An isoleucine on one of the target's helices sits at the centre of this site, where the second and third helices of a 71-residue minibinder meet around it. The target is an anti-sigma factor antagonist from Flavobacteriia.

Target sequence: MKFEIIEKPSYDLLVSKVEKIDASNATELRGLFTELQNKSRNKVVVDLSDTKYCDSSGLSALLLGHRNCRDTNGKFVVCGIQPMVDKLIKIAQLDKVLQIAGSREKAEQEIG

Starting binder sequence: SEEEILDRLTRRLQRKVKRLVKKFPGRAAELRRKLKKALDYVRELRAAGDHEMAQAVLEASQLYYNAVDAQ

The predicted pose of the binder on its target:
Amino acid sequence: MKFEIIEKPSYDLLVSKVEKIDASNATELRGLFTELQNKSRNKVVVDLSDTKYCDSSGLSALLLGHRNCRDTNGKFVVCGIQPMVDKLIKIAQLDKVLQIAGSREKAEQEIG
Amino acid sequence: SEEEILDRLTRRLQRKVKRLVKKFPGRAAELRRKLKKALDYVRELRAAGDHEMAQAVLEASQLYYNAVDAQ
């Protein structure tokens, strides 16, 4: 299992179970965001606590999830960002686009 | 090879920035400064043998400049 979706009463929690998000699994991640969109689920928390690396394929997948939620007046919050992923996000200046929370608990509060 | 991939990505990024500074002349210094920082970091990563991270930095930079171009 690479990614797990846990349905909560008021949002969906996507948990990454992989150490690296890259071209080998980014299509699966995009597919999950598309499935949520098809079900009109637009409040999503992504927990990257187990993920130490996320290349441009992974960053692009996160952007897809963000845009799907934004375009329908939902919310998309990412948490659990480790130092290497944080660096790549800042290089891409996605920290100005993505809503990033310091913990899963804070991300859940921001959904509300 | 890994070095050839990195060289190709670097040239692509440099060409993109050259075009963007003509498109957005009021942002030229900002766009060039960010490119210099990224390429300096890539040079450090290549010297350390971390080609995977060097490629990730170049591709993340490309994502940024693609977004600028779409404005």
């Amino acid at each position: 299992m690479k990614f797990e979706i846990i349905e909560k009463p008021s949002y969906d929690l996507l948990v990454s179970k992989v150490e690296k998000i890259d071209a080998s699994n980014a299509t699966e991640l995009r597919g999950l965001f598309t499935e949520l969109q098809n079900k009109s689920r637009n409040k999503v928390v992504v927990d990257l606590s187990d993920t130490k690396y996320c290349d441009s394929s992974g960053l692009s997948a996160l952007l897809l999830g963000h845009r799907n939620c934004r375009d329908t007046n939902g919310k998309f919050v990412v948490c659990g960002i480790q130092p290497m992923v944080d660096k790549l996000i800042k290089i891409a200046q996605l920290d100005k686009v993505l809503q990033i929370a310091g913990s899963r608990e804070k991300a859940e509060q921001e959904i509300g | 090879s890994e070095e050839e991939i990195l060289d190709r990505l670097t040239r692509r990024l440099q060409r993109k920035v050259k075009r963007l500074v003509k498109k957005f002349p009021g942002r030229a210094a900002e766009l060039r400064r960010k490119l210099k920082k990224a390429l300096d970091y890539v040079r450090e990563l290549r010297a350390a043998g971390d080609h995977e991270m060097a490629q990730a930095v170049l591709e993340a930079s490309q994502l940024y400049y693609n977004a600028v171009d779409a404005q």

All structures here are computed, and the effect of each change is inferred from how a model rates the predicted interface, with nothing measured.

That isoleucine is the target's I91. The site also offers nonpolar M84, L88 and L59 and polar D55, S56 and Q93. Each trial alters the working design, the best sequence so far, which at first is the starting binder.

Trial 1 makes V57D/A60Y on the binder's third helix, where both original residues rest against the target's I91. Predicted affinity is far lower, and the binder can no longer be placed reliably. Burying a charge and crowding the interface with a ring are both plausible causes, which this pairing cannot separate.

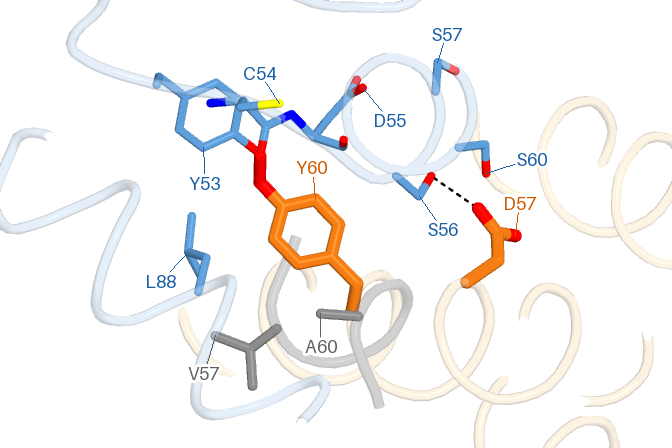
V57D/A60Y near the target's D55, S56 and L88, with old side chains in gray, new ones in orange and target residues in blue. Here and below, any dashes link polar atoms that lie close in one sampled model; the discussion ignores those that don't recur across predictions.

Trial 2 puts V57I/A60T at the same neighbours of the target's I91. The predicted effect is strongly negative, again with no dependable binding geometry. Each side chain grows only a little, which suggests that at least one of these positions is sensitive to size or shape.

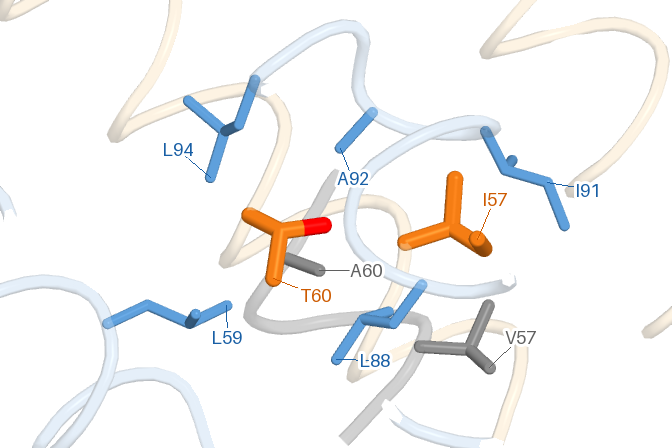
V57I/A60T beside the target's L59, L88, I91 and A92.

In trial 3, L63E replaces a third-helix leucine that lies against the target's S56 and L59. It is predicted to be highly deleterious, and the complex becomes uncertain. Glutamate probably pays heavily to shed water on a surface that leucine can cover without that cost.

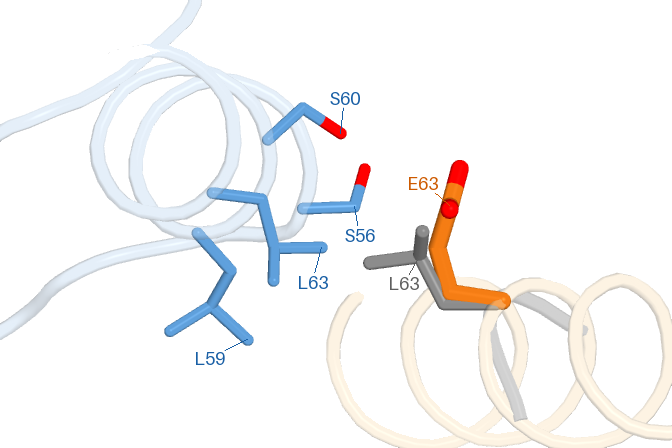
L63E, laid onto the earlier design's pose, with the target's S56, L59, S60 and L63.

Trial 4 tests M53Y/A56V on the third helix. The methionine touches the target's M84 and L88, and the alanine touches the target's Y53 and L88. Predicted affinity is higher, and both changes enter the working design.

The binder's new Y53 meets the target's Y53 and M84, while V56 lies against the target's D55 and L88. Elsewhere, binder Y64 reaches target V97, and binder E52 loses its salt bridge to target K20. The larger side chains may fill the interface better, though neither can be credited alone.

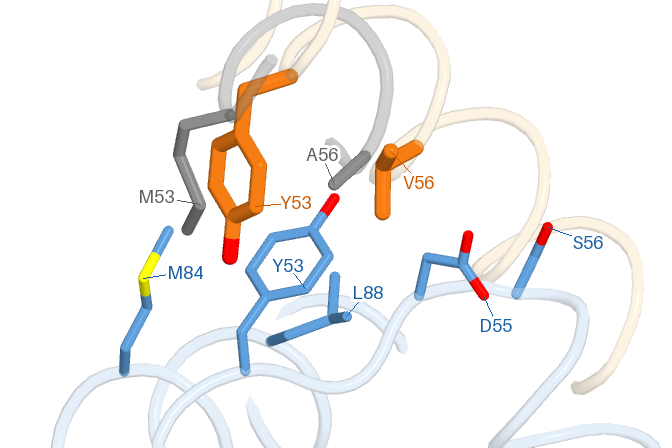
M53Y/A56V with the target's Y53, D55, M84 and L88.

Trial 5, Y53V, exchanges the binder tyrosine that now contacts the target's Y53 and M84. The predicted effect is large and negative. Valine finds no lasting partner, and binder A60 and L63 lose touch with target L88 and S56, respectively. A short, branched side chain seems unable to span the gap that the ring bridges.

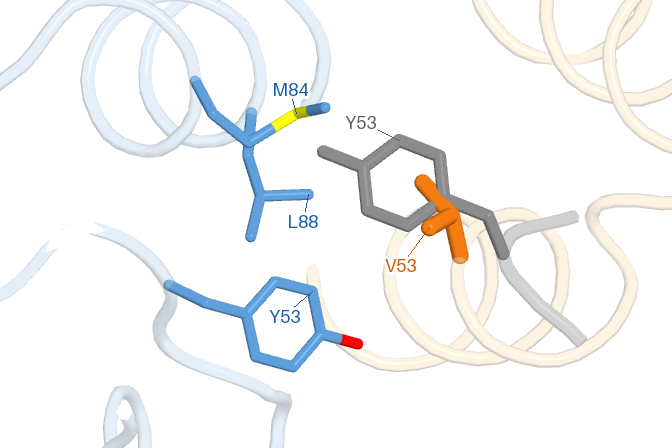
The binder's Y53V opposite the target's Y53, M84 and L88.

Trial 6 moves to the second helix with Y41W, at a tyrosine that leans on the target's K87 and I91. Predicted affinity falls sharply, and no trustworthy arrangement of the chains emerges. An aromatic ring alone is apparently not enough: tryptophan may be too broad here, or the tyrosine hydroxyl may matter.

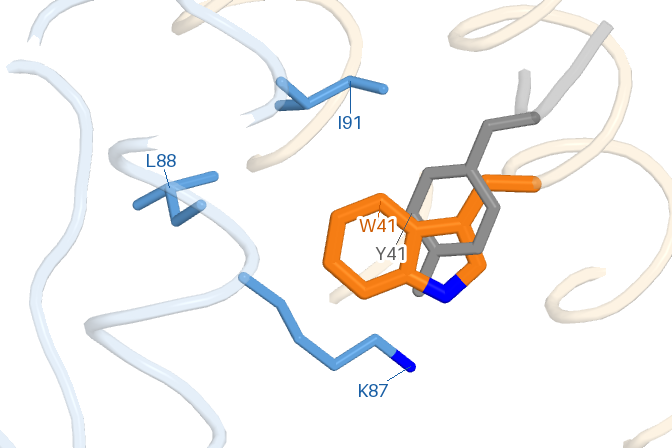
Y41W beside the target's K87, L88 and I91.

Trial 7 combines K37L/E59T. On the second helix, K37 only grazes the target's I91, while on the third, E59 forms a hydrogen bond with the target's S56. The pair is predicted to be strongly deleterious and leaves the binder's placement unresolved. Threonine may be too short to keep that bond, but losing the lysine could also contribute.

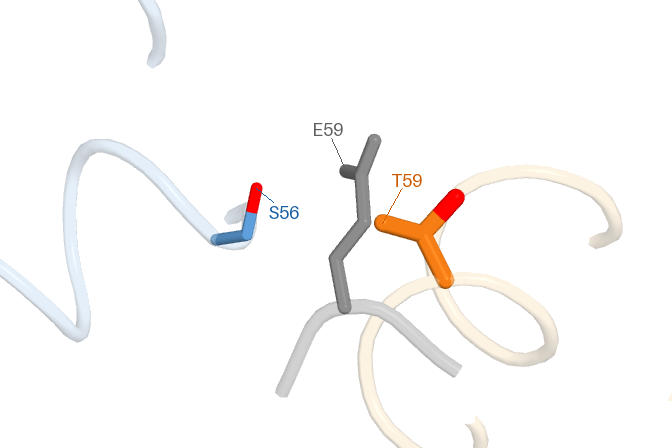
The E59T change with the target's S56.

Trial 8 changes only the lysine at the edge of the target's I91, with K37F. Predicted affinity is much lower, with no reliable model of the complex. The lysine's faint contact does not explain so large an effect, although both variants with a hydrophobic residue here fare poorly.

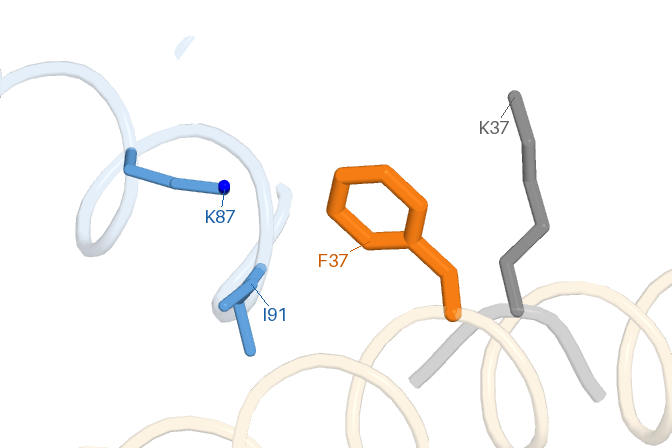
K37F near the target's K87 and I91.

In trial 9, V57F replaces a valine that, in the working design, lightly brushes the target's L88 and I91. The predicted effect is strongly negative, and the binder has no well-defined position. A light contact need not mean spare room, and the rigid ring may not fit these surroundings.

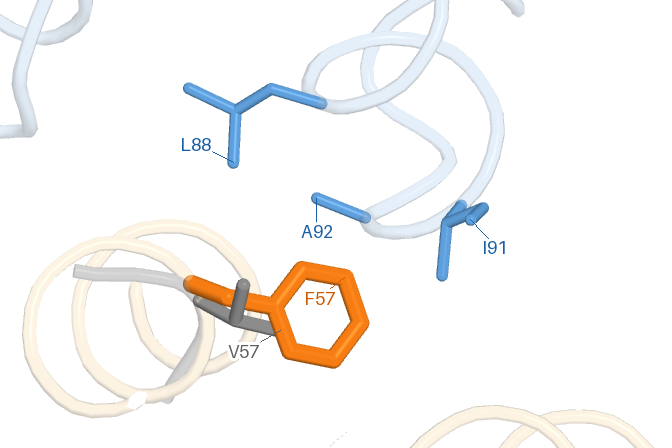
V57F with the target's L88, I91 and A92.

Trial 10 makes V56A/E59D, shortening the valine that lies on the target's D55 and L88 and the glutamate bonded to its S56. Predicted affinity drops a long way. Alanine touches the target's Y53 and L88, but aspartate hardly reaches S56.

The salt bridge to target K20 returns, and binder V57 and A60 settle on target I91. However, binder Y41 loses I91, and binder L63 loses the target's S60 and L63. The missing hydrogen bond and the shifted packing could each be responsible.

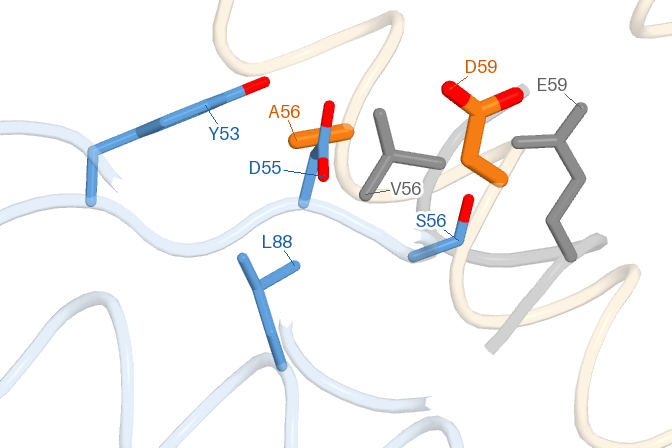
V56A/E59D facing the target's Y53, D55, S56 and L88.

Trial 11 applies A60Y alone, at an alanine now resting on the target's L88. It is predicted to be severely deleterious, and no convincing complex forms. Tyrosine therefore does harm even without the aspartate that accompanies it in trial 1, probably because the helix runs too close to the target to admit a ring.

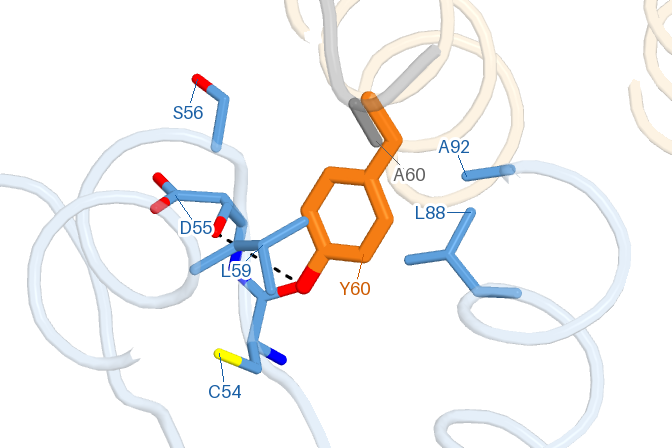
A60Y among the target's D55, S56, L59, L88 and A92.

Trial 12 introduces Y64L late in the third helix, where the tyrosine lies across the target's Q93, L94 and V97. Predicted affinity is far lower, and the docking becomes uncertain. Leucine is hydrophobic too, but it likely lacks the reach and flat face needed to cover this patch.

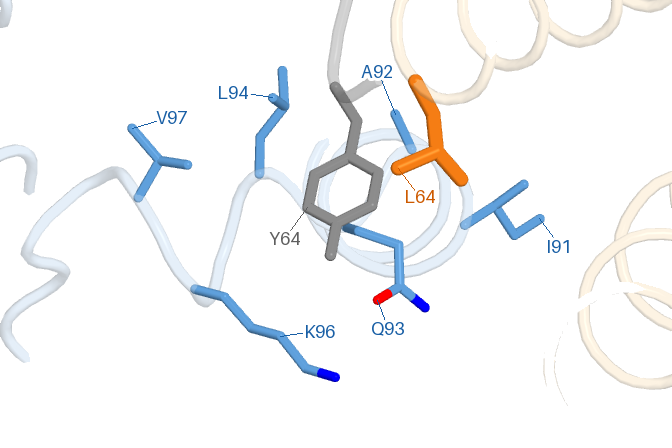
Y64L with the target's Q93, L94, K96 and V97.

Trial 13 pairs A38D/S61M. The second-helix alanine just skims the target's I91, and the third-helix serine skims its A92. The pair is predicted to be neutral, so the working design stays as it is.

Both new residues make only glancing contact with I91. The binder gains hydrogen bonds to the target's backbone at M84 and I91 and a salt bridge to its K20, but loses some packing by its own A60 and L63. These shifts may roughly cancel.

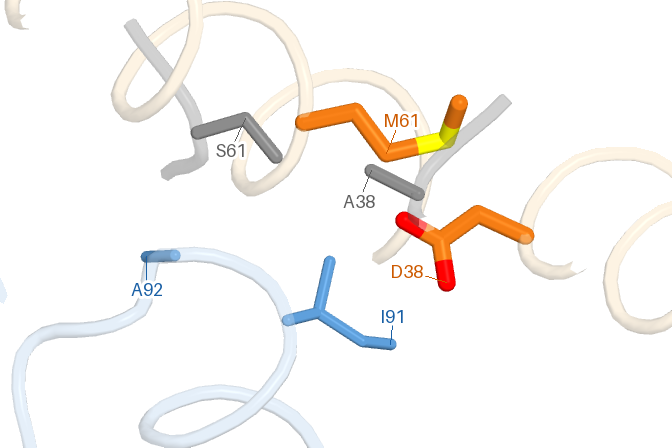
A38D/S61M near the target's I91 and A92.

With A60Q, trial 14 returns to the alanine against the target's L88. The predicted effect is heavily negative, and the binding geometry is unreliable. Glutamine is flexible, yet like tyrosine and threonine it is larger and more polar than alanine. Every variant at this position is consistent with a tight, nonpolar space.

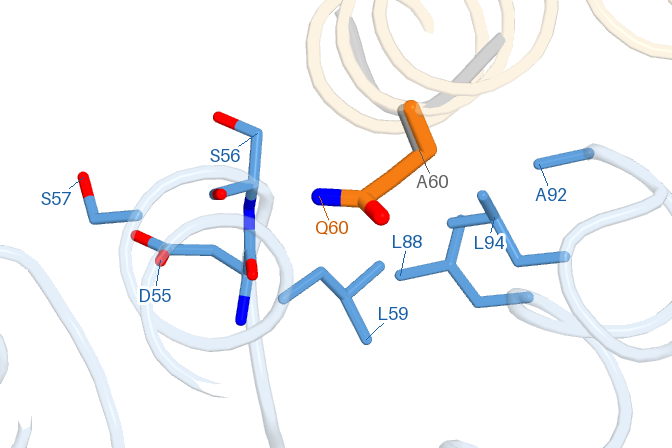
A60Q, laid onto the earlier design's pose, with the target's S56, L59, L88 and A92.

Trial 15 tries A38M, at the alanine on the fringe of the target's I91. The change is predicted to be beneficial and is carried forward. Methionine settles against I91, which aspartate scarcely reaches in trial 13, so a long, flexible, nonpolar chain seems to suit this gap. Other contacts may help as well: binder E30 forms a salt bridge with target K96, binder Y64 lies against that lysine, and binder Y65 makes a hydrogen bond to target Q93.

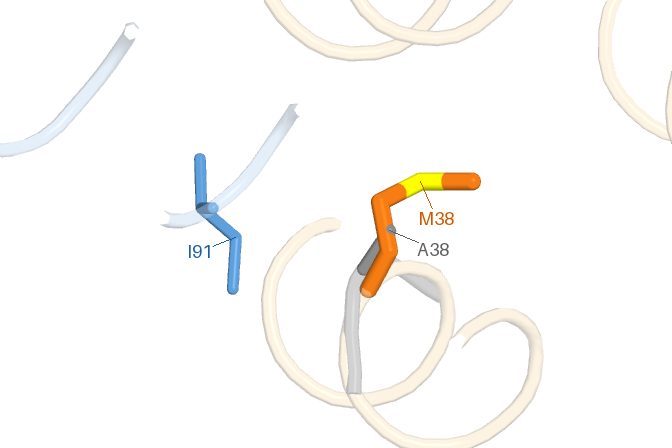
A38M beside the target's I91.

Trial 16 makes E30Y/Y53L, replacing the second-helix glutamate paired with the target's K96 and the tyrosine touching the target's Y53 and M84. Predicted affinity is much lower. Y30 forms hydrogen bonds with the target's Q93 and K96, but L53 holds no consistent contact, and binder K37 and A60 slip from target I91 and L88. The resemblance to Y53V points to the missing ring, though the lost salt bridge may share the blame.

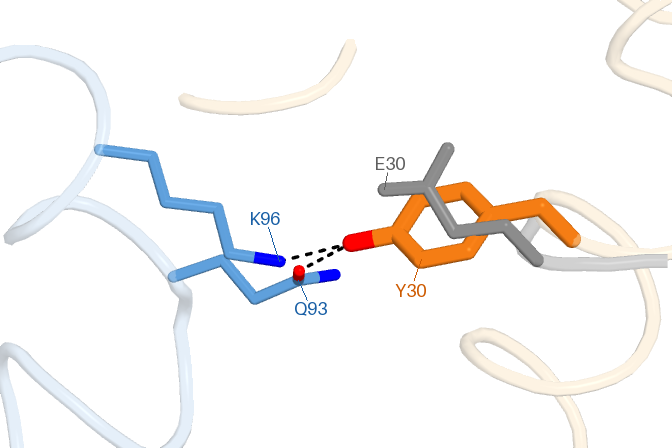
The E30Y change with the target's Q93 and K96.

In trial 17, K34G removes a second-helix side chain that rests on the target's Q93 and lies near its K96. The predicted effect is strongly positive, and the change joins the working design. Glycine makes only faint contact with Q93, and no new contacts appear. The likely benefit is relief of repulsion between the two lysines, although reduced crowding or greater backbone freedom could also play a part.

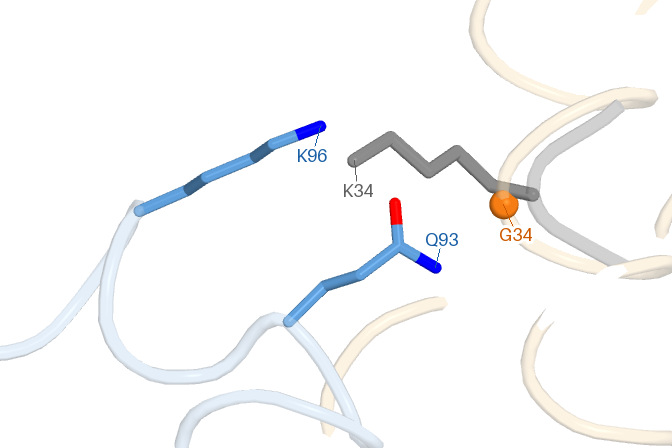
K34G near the target's Q93 and K96.

Trial 18 tests V57Y/L63I. The valine now sits against the target's L88, and the leucine spans the target's S56, L59, S60 and L63. Together the changes are predicted to be highly deleterious. Y57 touches the target's L88 and I91, while I63 keeps only the serines. Isoleucine branches nearer the backbone, which may keep it from reaching the target's leucines, and V57F suggests that the ring could carry its own cost.

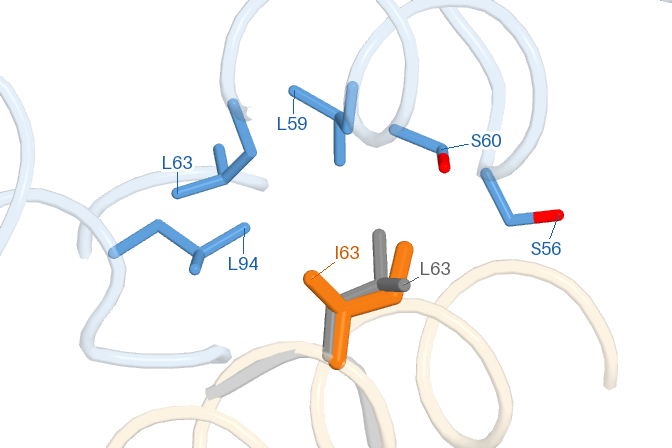
The binder's L63I with the target's S56, L59, S60 and L63.

The best design overall comes from trial 17 and carries K34G/A38M/M53Y/A56V. Its interface is modelled with confidence, and its predicted affinity is far higher than that of the start.

Final binder sequence: SEEEILDRLTRRLQRKVKRLVKKFPGRAAELRRGLKKMLDYVRELRAAGDHEYAQVVLEASQLYYNAVDAQ

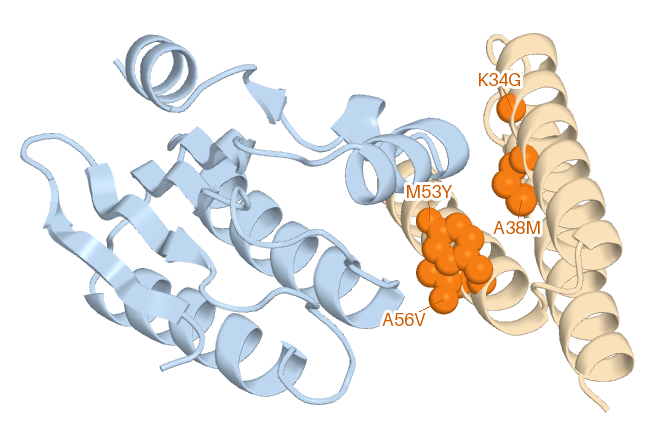
The whole final complex, with the target in pale blue, the binder in pale orange and side chains that differ from the start as orange spheres.

Against this target, the predictions favor a closely fitted, mostly nonpolar face around the target's L88 and I91. The binder's Y41 and a long, flexible M38 cover I91, while compact V56, V57 and A60 cover L88. Further out, they favor tyrosine at binder position 53 for the target's Y53 and M84, leucine at 63 for the target's L59 and L63, and tyrosine at 64 for the target's Q93, L94, K96 and V97.

Polar contacts complete the modelled interface, with binder E59, Y65 and E30 meeting target S56, Q93 and K96, though none is tested alone. Near K96, glycine at binder position 34 is much preferred to lysine. The predictions argue against enlarging binder positions 57 or 60, shrinking the tyrosines at 53 or 64 to aliphatic residues, and placing tryptophan at 41, a bulky hydrophobic residue at 37 or a negative charge at 63.